# Side-chain swaps in a minibinder against RuvA

The surface covered by this 94-residue minibinder combined an aromatic-rich C-terminal helix with a neighbouring polar patch. It belonged to RuvA, a subunit of the Holliday junction branch migration complex, from Alphaproteobacteria. All structures were predicted, and all binding changes were computed from them rather than measured.

Target sequence: MIVKLKGFVEDWFEDFVDLDVKGVVYRVFVPKKNINKVSERGSLVTFFIFEILKESERLFFGFLNKNDRELFSDLLKVQGVGGKMALNIMSSLDSQVIKQSIISKNQDVFSSVTGVGAKLAVRIVNELSEKIKKKRRQFKGYFQFFQNNF

Starting binder: SEEEDEGLTKEEKIKKLEKDYFMRKIIKKFGGGEPTEDSPENPDELKEIFELFEKGEISEDEFLFILDNVSQDVLEQIEKQMKELKKKIKELKS

Backbone model:
């Protein structure tokens, strides 16, 4: 499984970058907001990759940092959210806005995204808040170990 | 800081290095994102922020927010420091 690609931008479009990695060109689907950050032919870019396998098709989704790839992965776990929907959400909303909306239980932010209805918006908030709680419990465990041993 | 190591036993030196290593392990595991203009620019600033959190001078929410905005460049520097610390710990234990 491919988790990171580093290469030179060969071409780009609305929501993908064709990335040349030592002569092999990968089509990497990215949030639309990230296109402006990499839209220069020949620029060197590192993408953190989430690979989705369908029958005879491999789709690469790319992000400029690890936490955004993790957020994409978490969105995919929500029933009714596929790769295109998760990418659309992350194209429409900044990652910080997504996180703050989950913390504040503000599902209206998600229902403002085209294709995200009220039921799906509530589901996104509820399931991602559980992921945030789990990550915070993990952090607390690490910090408690730190405090107990140092 | 190497100046603070004067007068420490071998075991105290190892424990200090292990503390520094584990602090960086926490930062690397939970950090990473898009930096803001207020984000830490280097590992030393992150160490100072961790110490403020350890003392209770900033909240868990404030600390995690800062970690969410640590650049990949700073995380790479943290990883390099972790490798150096692990090497020092191994040498002192041999």
């Amino acid at each position: 499984m491919i988790v990171k690609l580093k290469g030179f931008v060969e071409d780009w479009f609305e929501d993908f970058v064709d990335l040349d990695v030592k002569g092999v060109v990968y089509r990497v689907f990215v949030p639309k907001k990230n296109i402006n950050k990499v839209s220069e032919r020949g620029s060197l870019v590192t993408f953190f990759i989430f690979e989705i396998l369908k029958e005879s098709e491999r789709l690469f989704f790319g992000f400029l940092n690890k936490n955004d790839r993790e957020l994409f992965s978490d969105l995919l776990k929500v029933q009714g959210v596929g790769g295109k929907m998760a990418l659309n959400i992350m194209s429409s909303l900044d990652s910080q806005v997504i996180k703050q909306s989950i913390i504040s239980k503000n599902q209206d932010v998600f229902s403002s995204v085209t294709g995200v209805g009220a039921k799906l918006a509530v589901r996104i908030v509820n399931e991602l808040s559980e992921k945030i709680k789990k990550k915070r419990r993990q952090f607390k465990g690490y910090f408690q170990f730190f405090q107990n041993n140092f | 800081s190497e100046e603070e190591d004067e007068g420490l036993t071998k075991e105290e030196k190892i424990k200090k290095l292990e503390k520094d290593y584990f602090m960086r392990k926490i930062i690397k595991k939970f950090g990473g994102g898009e930096p803001t203009e207020d984000s830490p620019e280097n590992p030393d600033e992150l160490k100072e922020i961790f110490e403020l959190f350890e003392k209770g001078e900033i909240s868990e929410d404030e600390f995690l927010f800062i970690l969410d905005n640590v650049s990949q460049d700073v995380l790479e520097q943290i990883e390099k420091q972790m490798k150096e610390l692990k090497k020092k710990i191994k040498e002192l234990k041999s």

Each candidate carried swaps in the binder and was compared with its parent, the incumbent, or best design so far.

## K19→R, F30→D, G31→A and Q72→N

Binder K19 lay against target F146 and F150, F30 against K135, Q138, F139 and Y142, and Q72 against F48, while G31 grazed N67. With these swaps, the binder was predicted to bind much worse. No reliable pose emerged, possibly because aspartate put a charge against the target's rings.

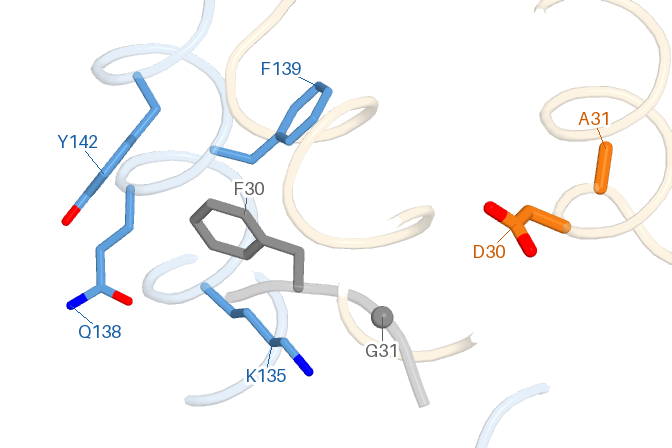
F30→D and G31→A, overlaid on the earlier pose near target K135, Q138, F139 and Y142, with old side chains gray, new ones orange and target residues blue. Each close-up shows one of several predicted models, with close polar atoms joined by dashes; only those that persist from model to model count as bonds in the text.

## K29→E, F50→W, F63→Y and Q72→E

Binder K29 touched target Y142, F50 touched F143 and F146, F63 touched F139, and Q72 touched F48. The swaps made predicted binding stronger, and this candidate became the incumbent. W50 and Y63 kept their partners, while E29 only brushed the target. E72 added packing on target N65 and a hydrogen bond to the K66 backbone, plausibly contributing to the shared gain.

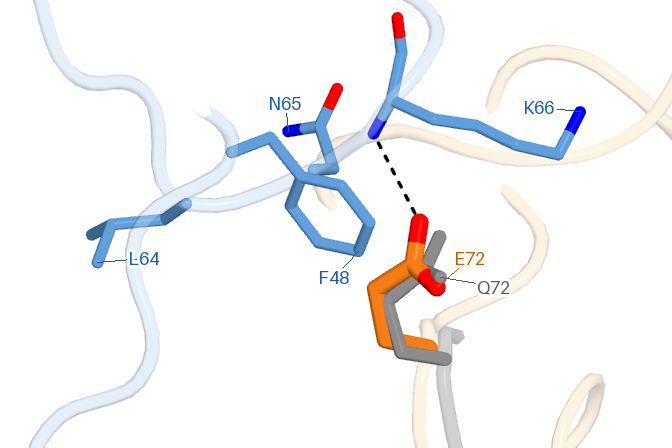
Q72→E beside target F48, L64, N65 and K66.

## K15→N and G33→D

Binder K15 hydrogen-bonded to the target's N149 backbone and rested on F150; G33 skimmed N65. Against the target, this form was predicted to perform far worse than the incumbent. N15 scarcely reached its partners. D33 met target N65, but nearby backbone bonds to K66 and N67 vanished, suggesting a distorted binder loop.

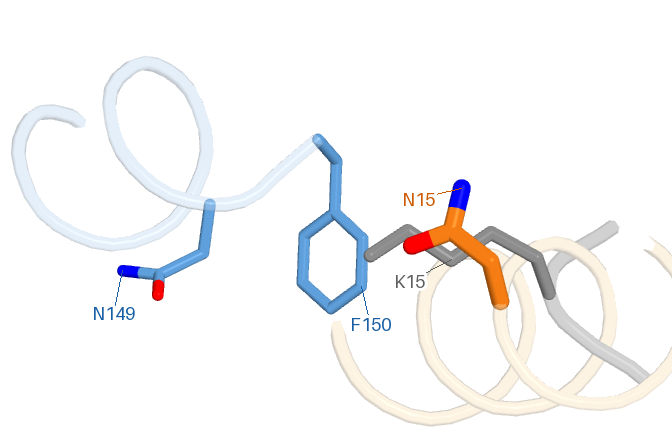
K15→N beside target N149 and F150.

## M23→L and G33→L

Binder M23 and G33 lightly touched target F146 and N65, respectively. This variant was a much weaker predicted binder than the incumbent. L23 had no lasting contact, and L33 leaned on target K66. The same backbone bonds disappeared, suggesting that the loop needed glycine's conformational freedom at position 33.

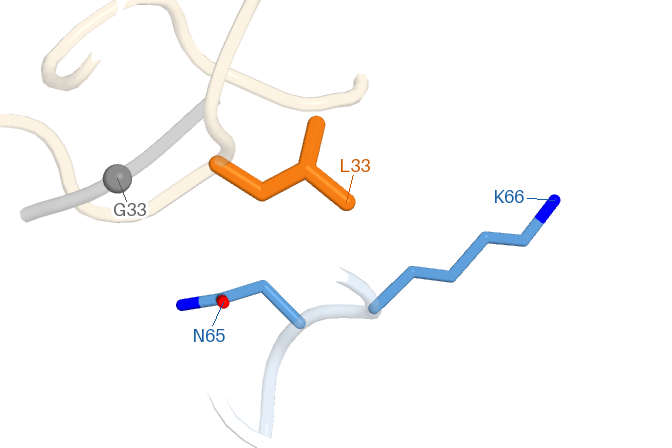
G33→L beside target N65 and K66.

## K15→R and F65→E

Binder K15 engaged target N149 and F150, while F65 grazed Q96. With these swapped in, the candidate was expected to bind much like the incumbent, which was retained. R15 kept the backbone bond but lost the packing, and E65 hydrogen-bonded to target Q100, perhaps an even trade.

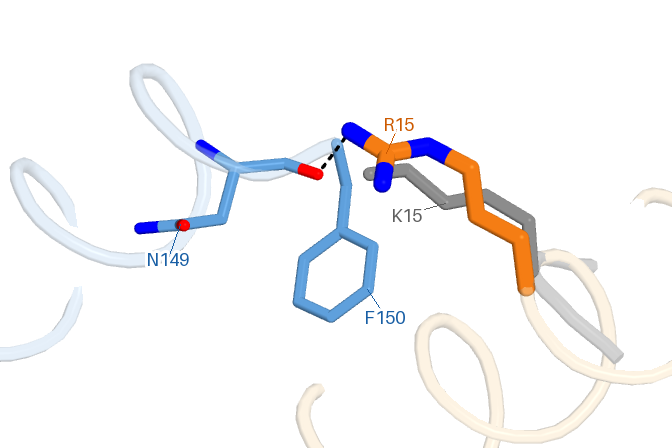
K15→R beside target N149 and F150.

## F22→M and F53→L

Binder F22 contacted target Y142, F145, F146 and F150, and F53 contacted F139 and F143. Once both were replaced, the binder was predicted to bind better and became the incumbent. M22 retained target F146 and F150, L53 kept both partners, and binder M23, E60 and D61 gained packing. Less bulky hydrophobic side chains may have let the helices settle together.

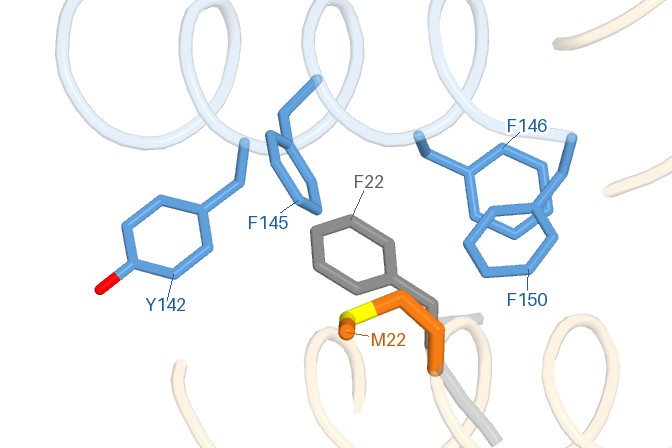
F22→M among target Y142, F145, F146 and F150.

## K28→R, F30→W, E54→D and F65→M

Binder K28 bonded through its backbone to target K66, and F30 to N67, with its ring among K135, Q138, F139 and Y142. Binder E54 touched target F143 and F146, and F65 skimmed Q96. The swaps made modelled binding weaker. R28 kept its bond and D54 bonded to target Q147, but M65 found no stable partner. W30 lost target K135, and binder L53 and Y63 left F139, perhaps displaced by the larger ring.

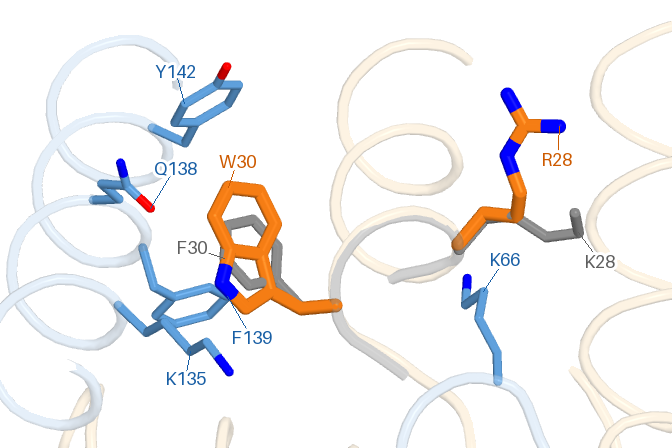
F30→W and K28→R near target K66, K135, Q138, F139 and Y142.

## E18→L, F30→L, G31→W and L53→V

Binder E18 rested on target F150, F30 and L53 shared F139, and the G31 backbone bonded to K66. This form performed far worse than the incumbent in the prediction. It could not be placed reliably, so contacts offered no explanation.

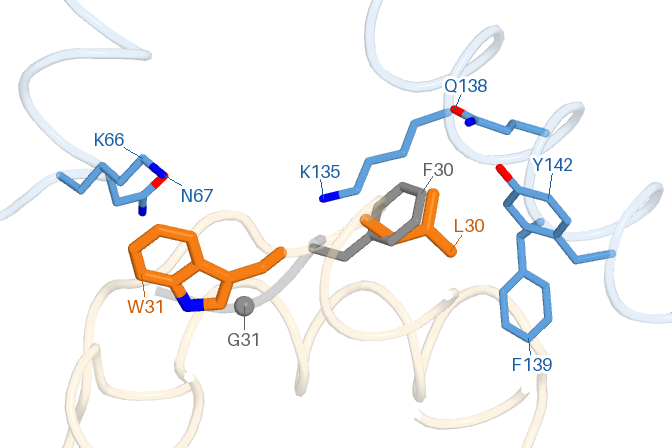
F30→L and G31→W near target K66, N67, F139 and Y142.

## W50→F and E72→D

Binder W50 covered target F143 and F146; E72 touched F48 and N65 and bonded to the K66 backbone. The variant was computed to be a much weaker binder. Both replacements kept their packing partners, but D72 lost the hydrogen bond, and backbone bonds to target N67 also broke. Aspartate was probably too short, although the smaller ring may have contributed.

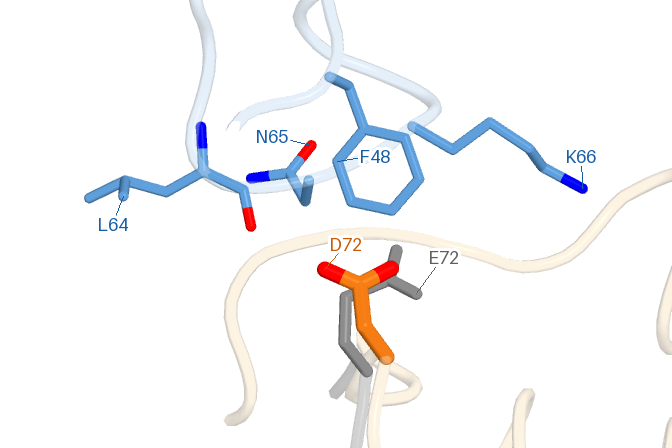
E72→D beside target F48, L64, N65 and K66.

## K15→I and E18→K

Binder K15 and E18 both lay against target F150, with K15 also bonding to N149. With these swapped in, the binder ended up far weaker in the prediction. No dependable pose was available to show why.

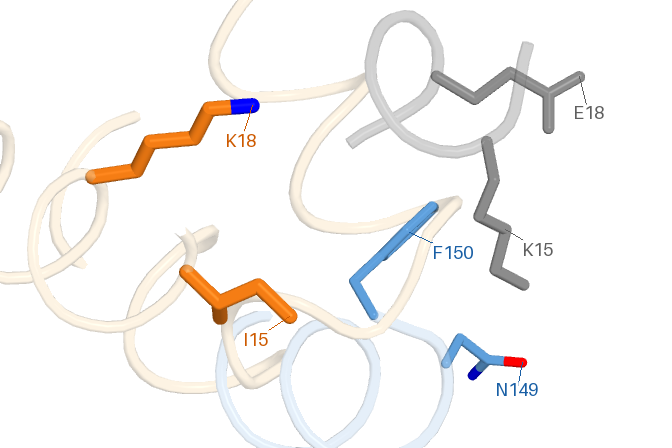
K15→I and E18→K, overlaid on the earlier pose beside target N149 and F150.

## Y63→F and L64→I

In the binder's third helix, Y63 touched target F139, and L64 touched K135, R136 and F139. With both changes made, the binder was expected to bind worse. Both retained F139, but I64 lost K135, and binder E60 and D61 lost packing. Isoleucine's branching near the backbone may have shifted the helix, at a cost that new contacts elsewhere did not repay.

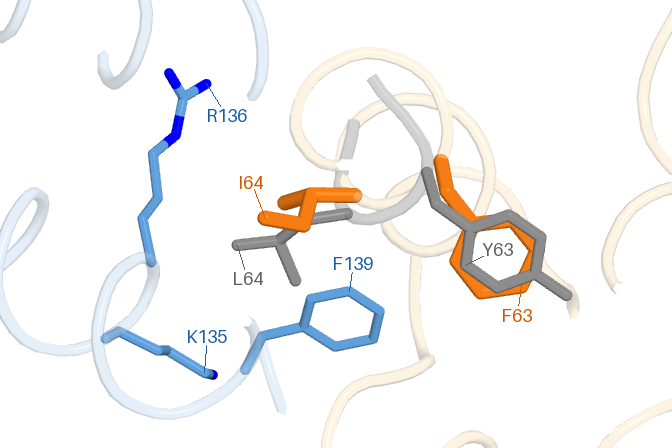
L64→I and Y63→F beside target K135, R136 and F139.

## F30→D and G33→H

Binder F30 sat among target K135, Q138, F139 and Y142, while G33 brushed N65. These swaps made predicted binding much weaker. D30 kept only F139. H33 reached target N67, D68 and S95, but backbone bonds to K66 were lost. Removing the ring and rearranging the loop probably both hurt.

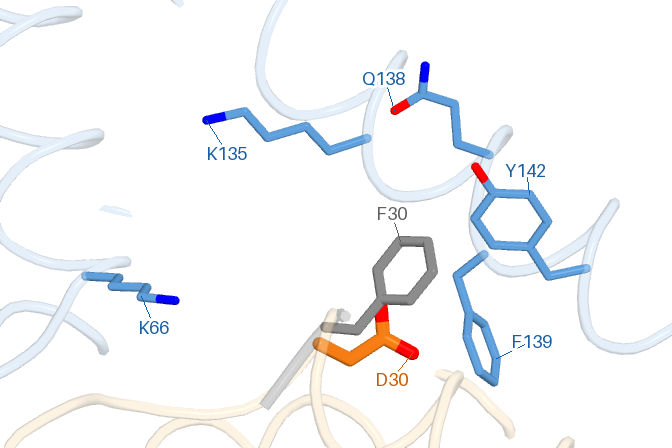
F30→D near target K66, K135, Q138, F139 and Y142.

## F30→L and E60→D

Binder F30 occupied that same site, and E60 lay along target F139, K140 and F143. Against the target, this form was modelled as far worse than the incumbent. L30 lost target K135 and Q138, and D60 lost F143, suggesting that preserving hydrophobicity or charge could not compensate for reduced reach.

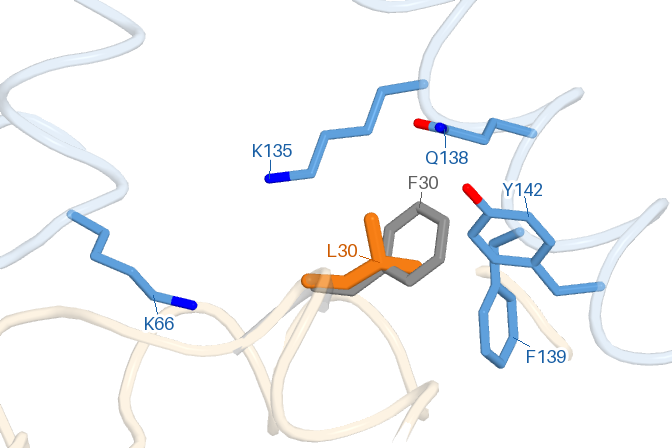
F30→L near target K66, K135, Q138, F139 and Y142.

## K28→D, L53→Q, F65→W and L67→I

Binder K28 bonded to target K66, and L53 touched F139 and F143; F65 grazed Q96, and L67 grazed N67 and F139. The variant was a weaker predicted binder. D28 kept its backbone bond, W65 lay on target Q96 and K99, and I67 remained marginal. Q53 lost target F139, perhaps because an amide suited the aromatic surface poorly.

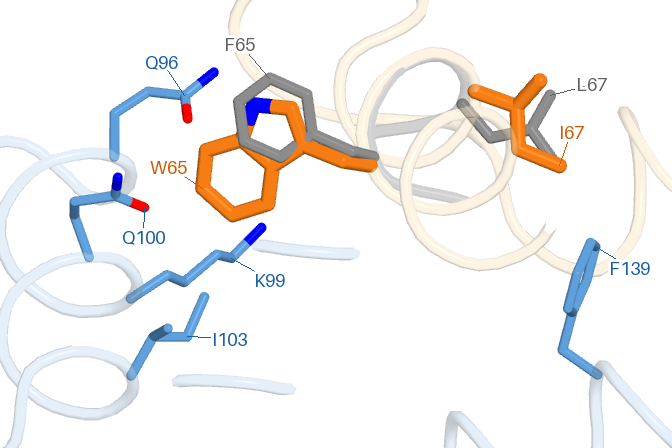
F65→W and L67→I near target Q96, K99, Q100, I103 and F139.

## G32→D, E34→L, E60→H and F65→E

Binder G32 bonded to target N67, E34 paired with K37, E60 touched F139, K140 and F143, and F65 skimmed Q96. Swapping these in left a much weaker binder in the model. H60 kept its packing and E65 hardly engaged, while L34 forfeited the salt bridge. D32 paired with target K99 but approached the like-charged E70, and neighbouring backbone bonds broke, again implicating the loop.

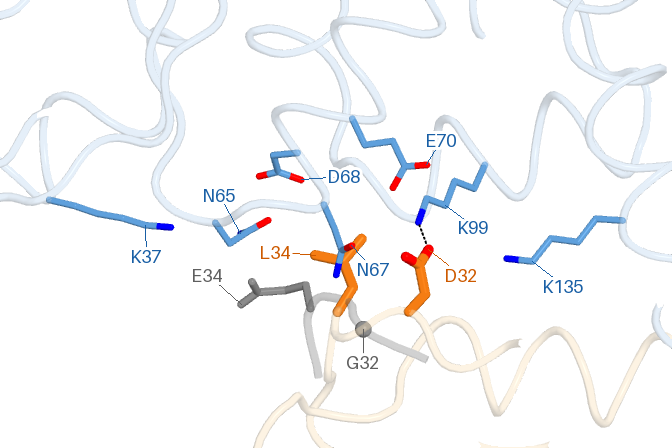
G32→D and E34→L near target K37, N67, E70 and K99.

## E34→D and L53→H

Binder E34 formed a salt bridge with target K37, and L53 rested on F139 and F143. With these replaced, the binder was predicted to bind far worse. Those contacts survived, and D34 bonded to target N65, but it neared target D68 and backbone bonds to N67 were lost. Charge repulsion or histidine's polarity may have been responsible.

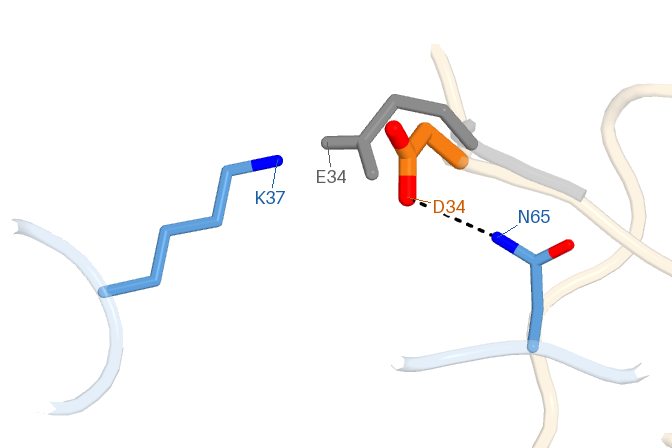
E34→D beside target K37 and N65.

## K25→Y and F65→W

Binder K25 had no persistent partner, and F65 only brushed target Q96. The swaps made computed binding stronger, giving a new incumbent. Y25 packed against target Y142 and W65 against K99 and Q100, while binder N69 gained a hydrogen bond to Q96. The rings probably extended the interface, although neither was tested alone and W65 had also appeared in a losing candidate.

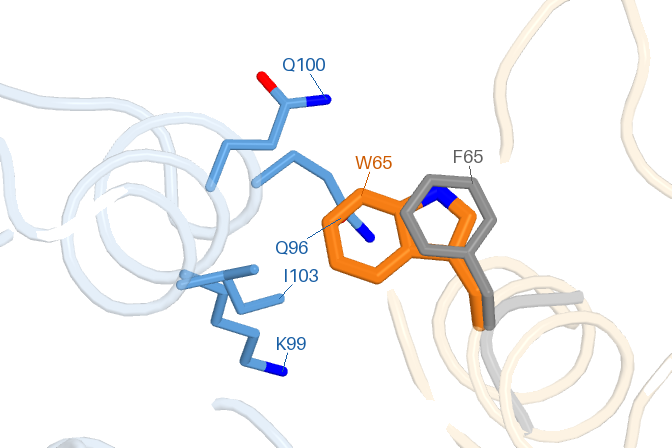
F65→W beside target Q96, K99, Q100 and I103.

## The resulting design and the target's preferences

The best design combined F22→M, K25→Y, K29→E, F50→W, F53→L, F63→Y, F65→W and Q72→E. It had a confidently modelled interface and was predicted to bind far better than the starting binder.

Final binder: SEEEDEGLTKEEKIKKLEKDYMMRYIIKEFGGGEPTEDSPENPDELKEIWELLEKGEISEDEYLWILDNVSEDVLEQIEKQMKELKKKIKELKS

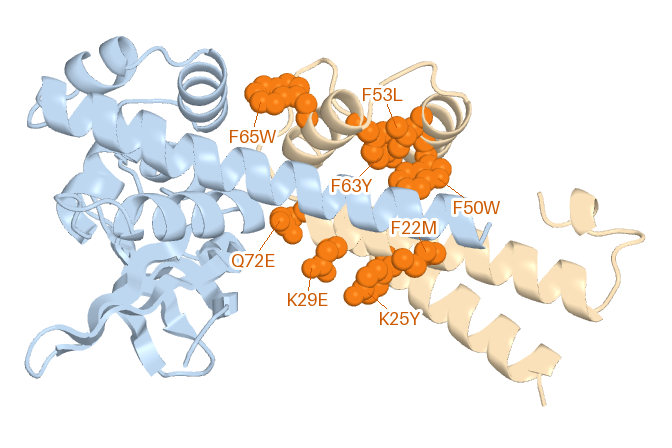
The final complex, with the target pale blue, the binder pale orange and side chains differing from the start as orange spheres.

The predictions favoured a fitted hydrophobic face against target F139, Y142, F143, F146 and F150, supplied by binder M22, Y25, I26, F30, W50, L53, Y63 and L64. Every candidate replacing F30 fared worse, though always alongside other swaps. Around this face, they favoured long charged side chains at binder K15, E18, E34, E60 and E72, with W65 at the rim.

At the polar patch, they favoured binder glycines 31 to 33, in a stretch whose backbone bonded to target K66 and N67. The changes to avoid, on these predictions, were adding side chains to those glycines, shortening the interface glutamates, and placing polar residues at binder positions 30 or 53.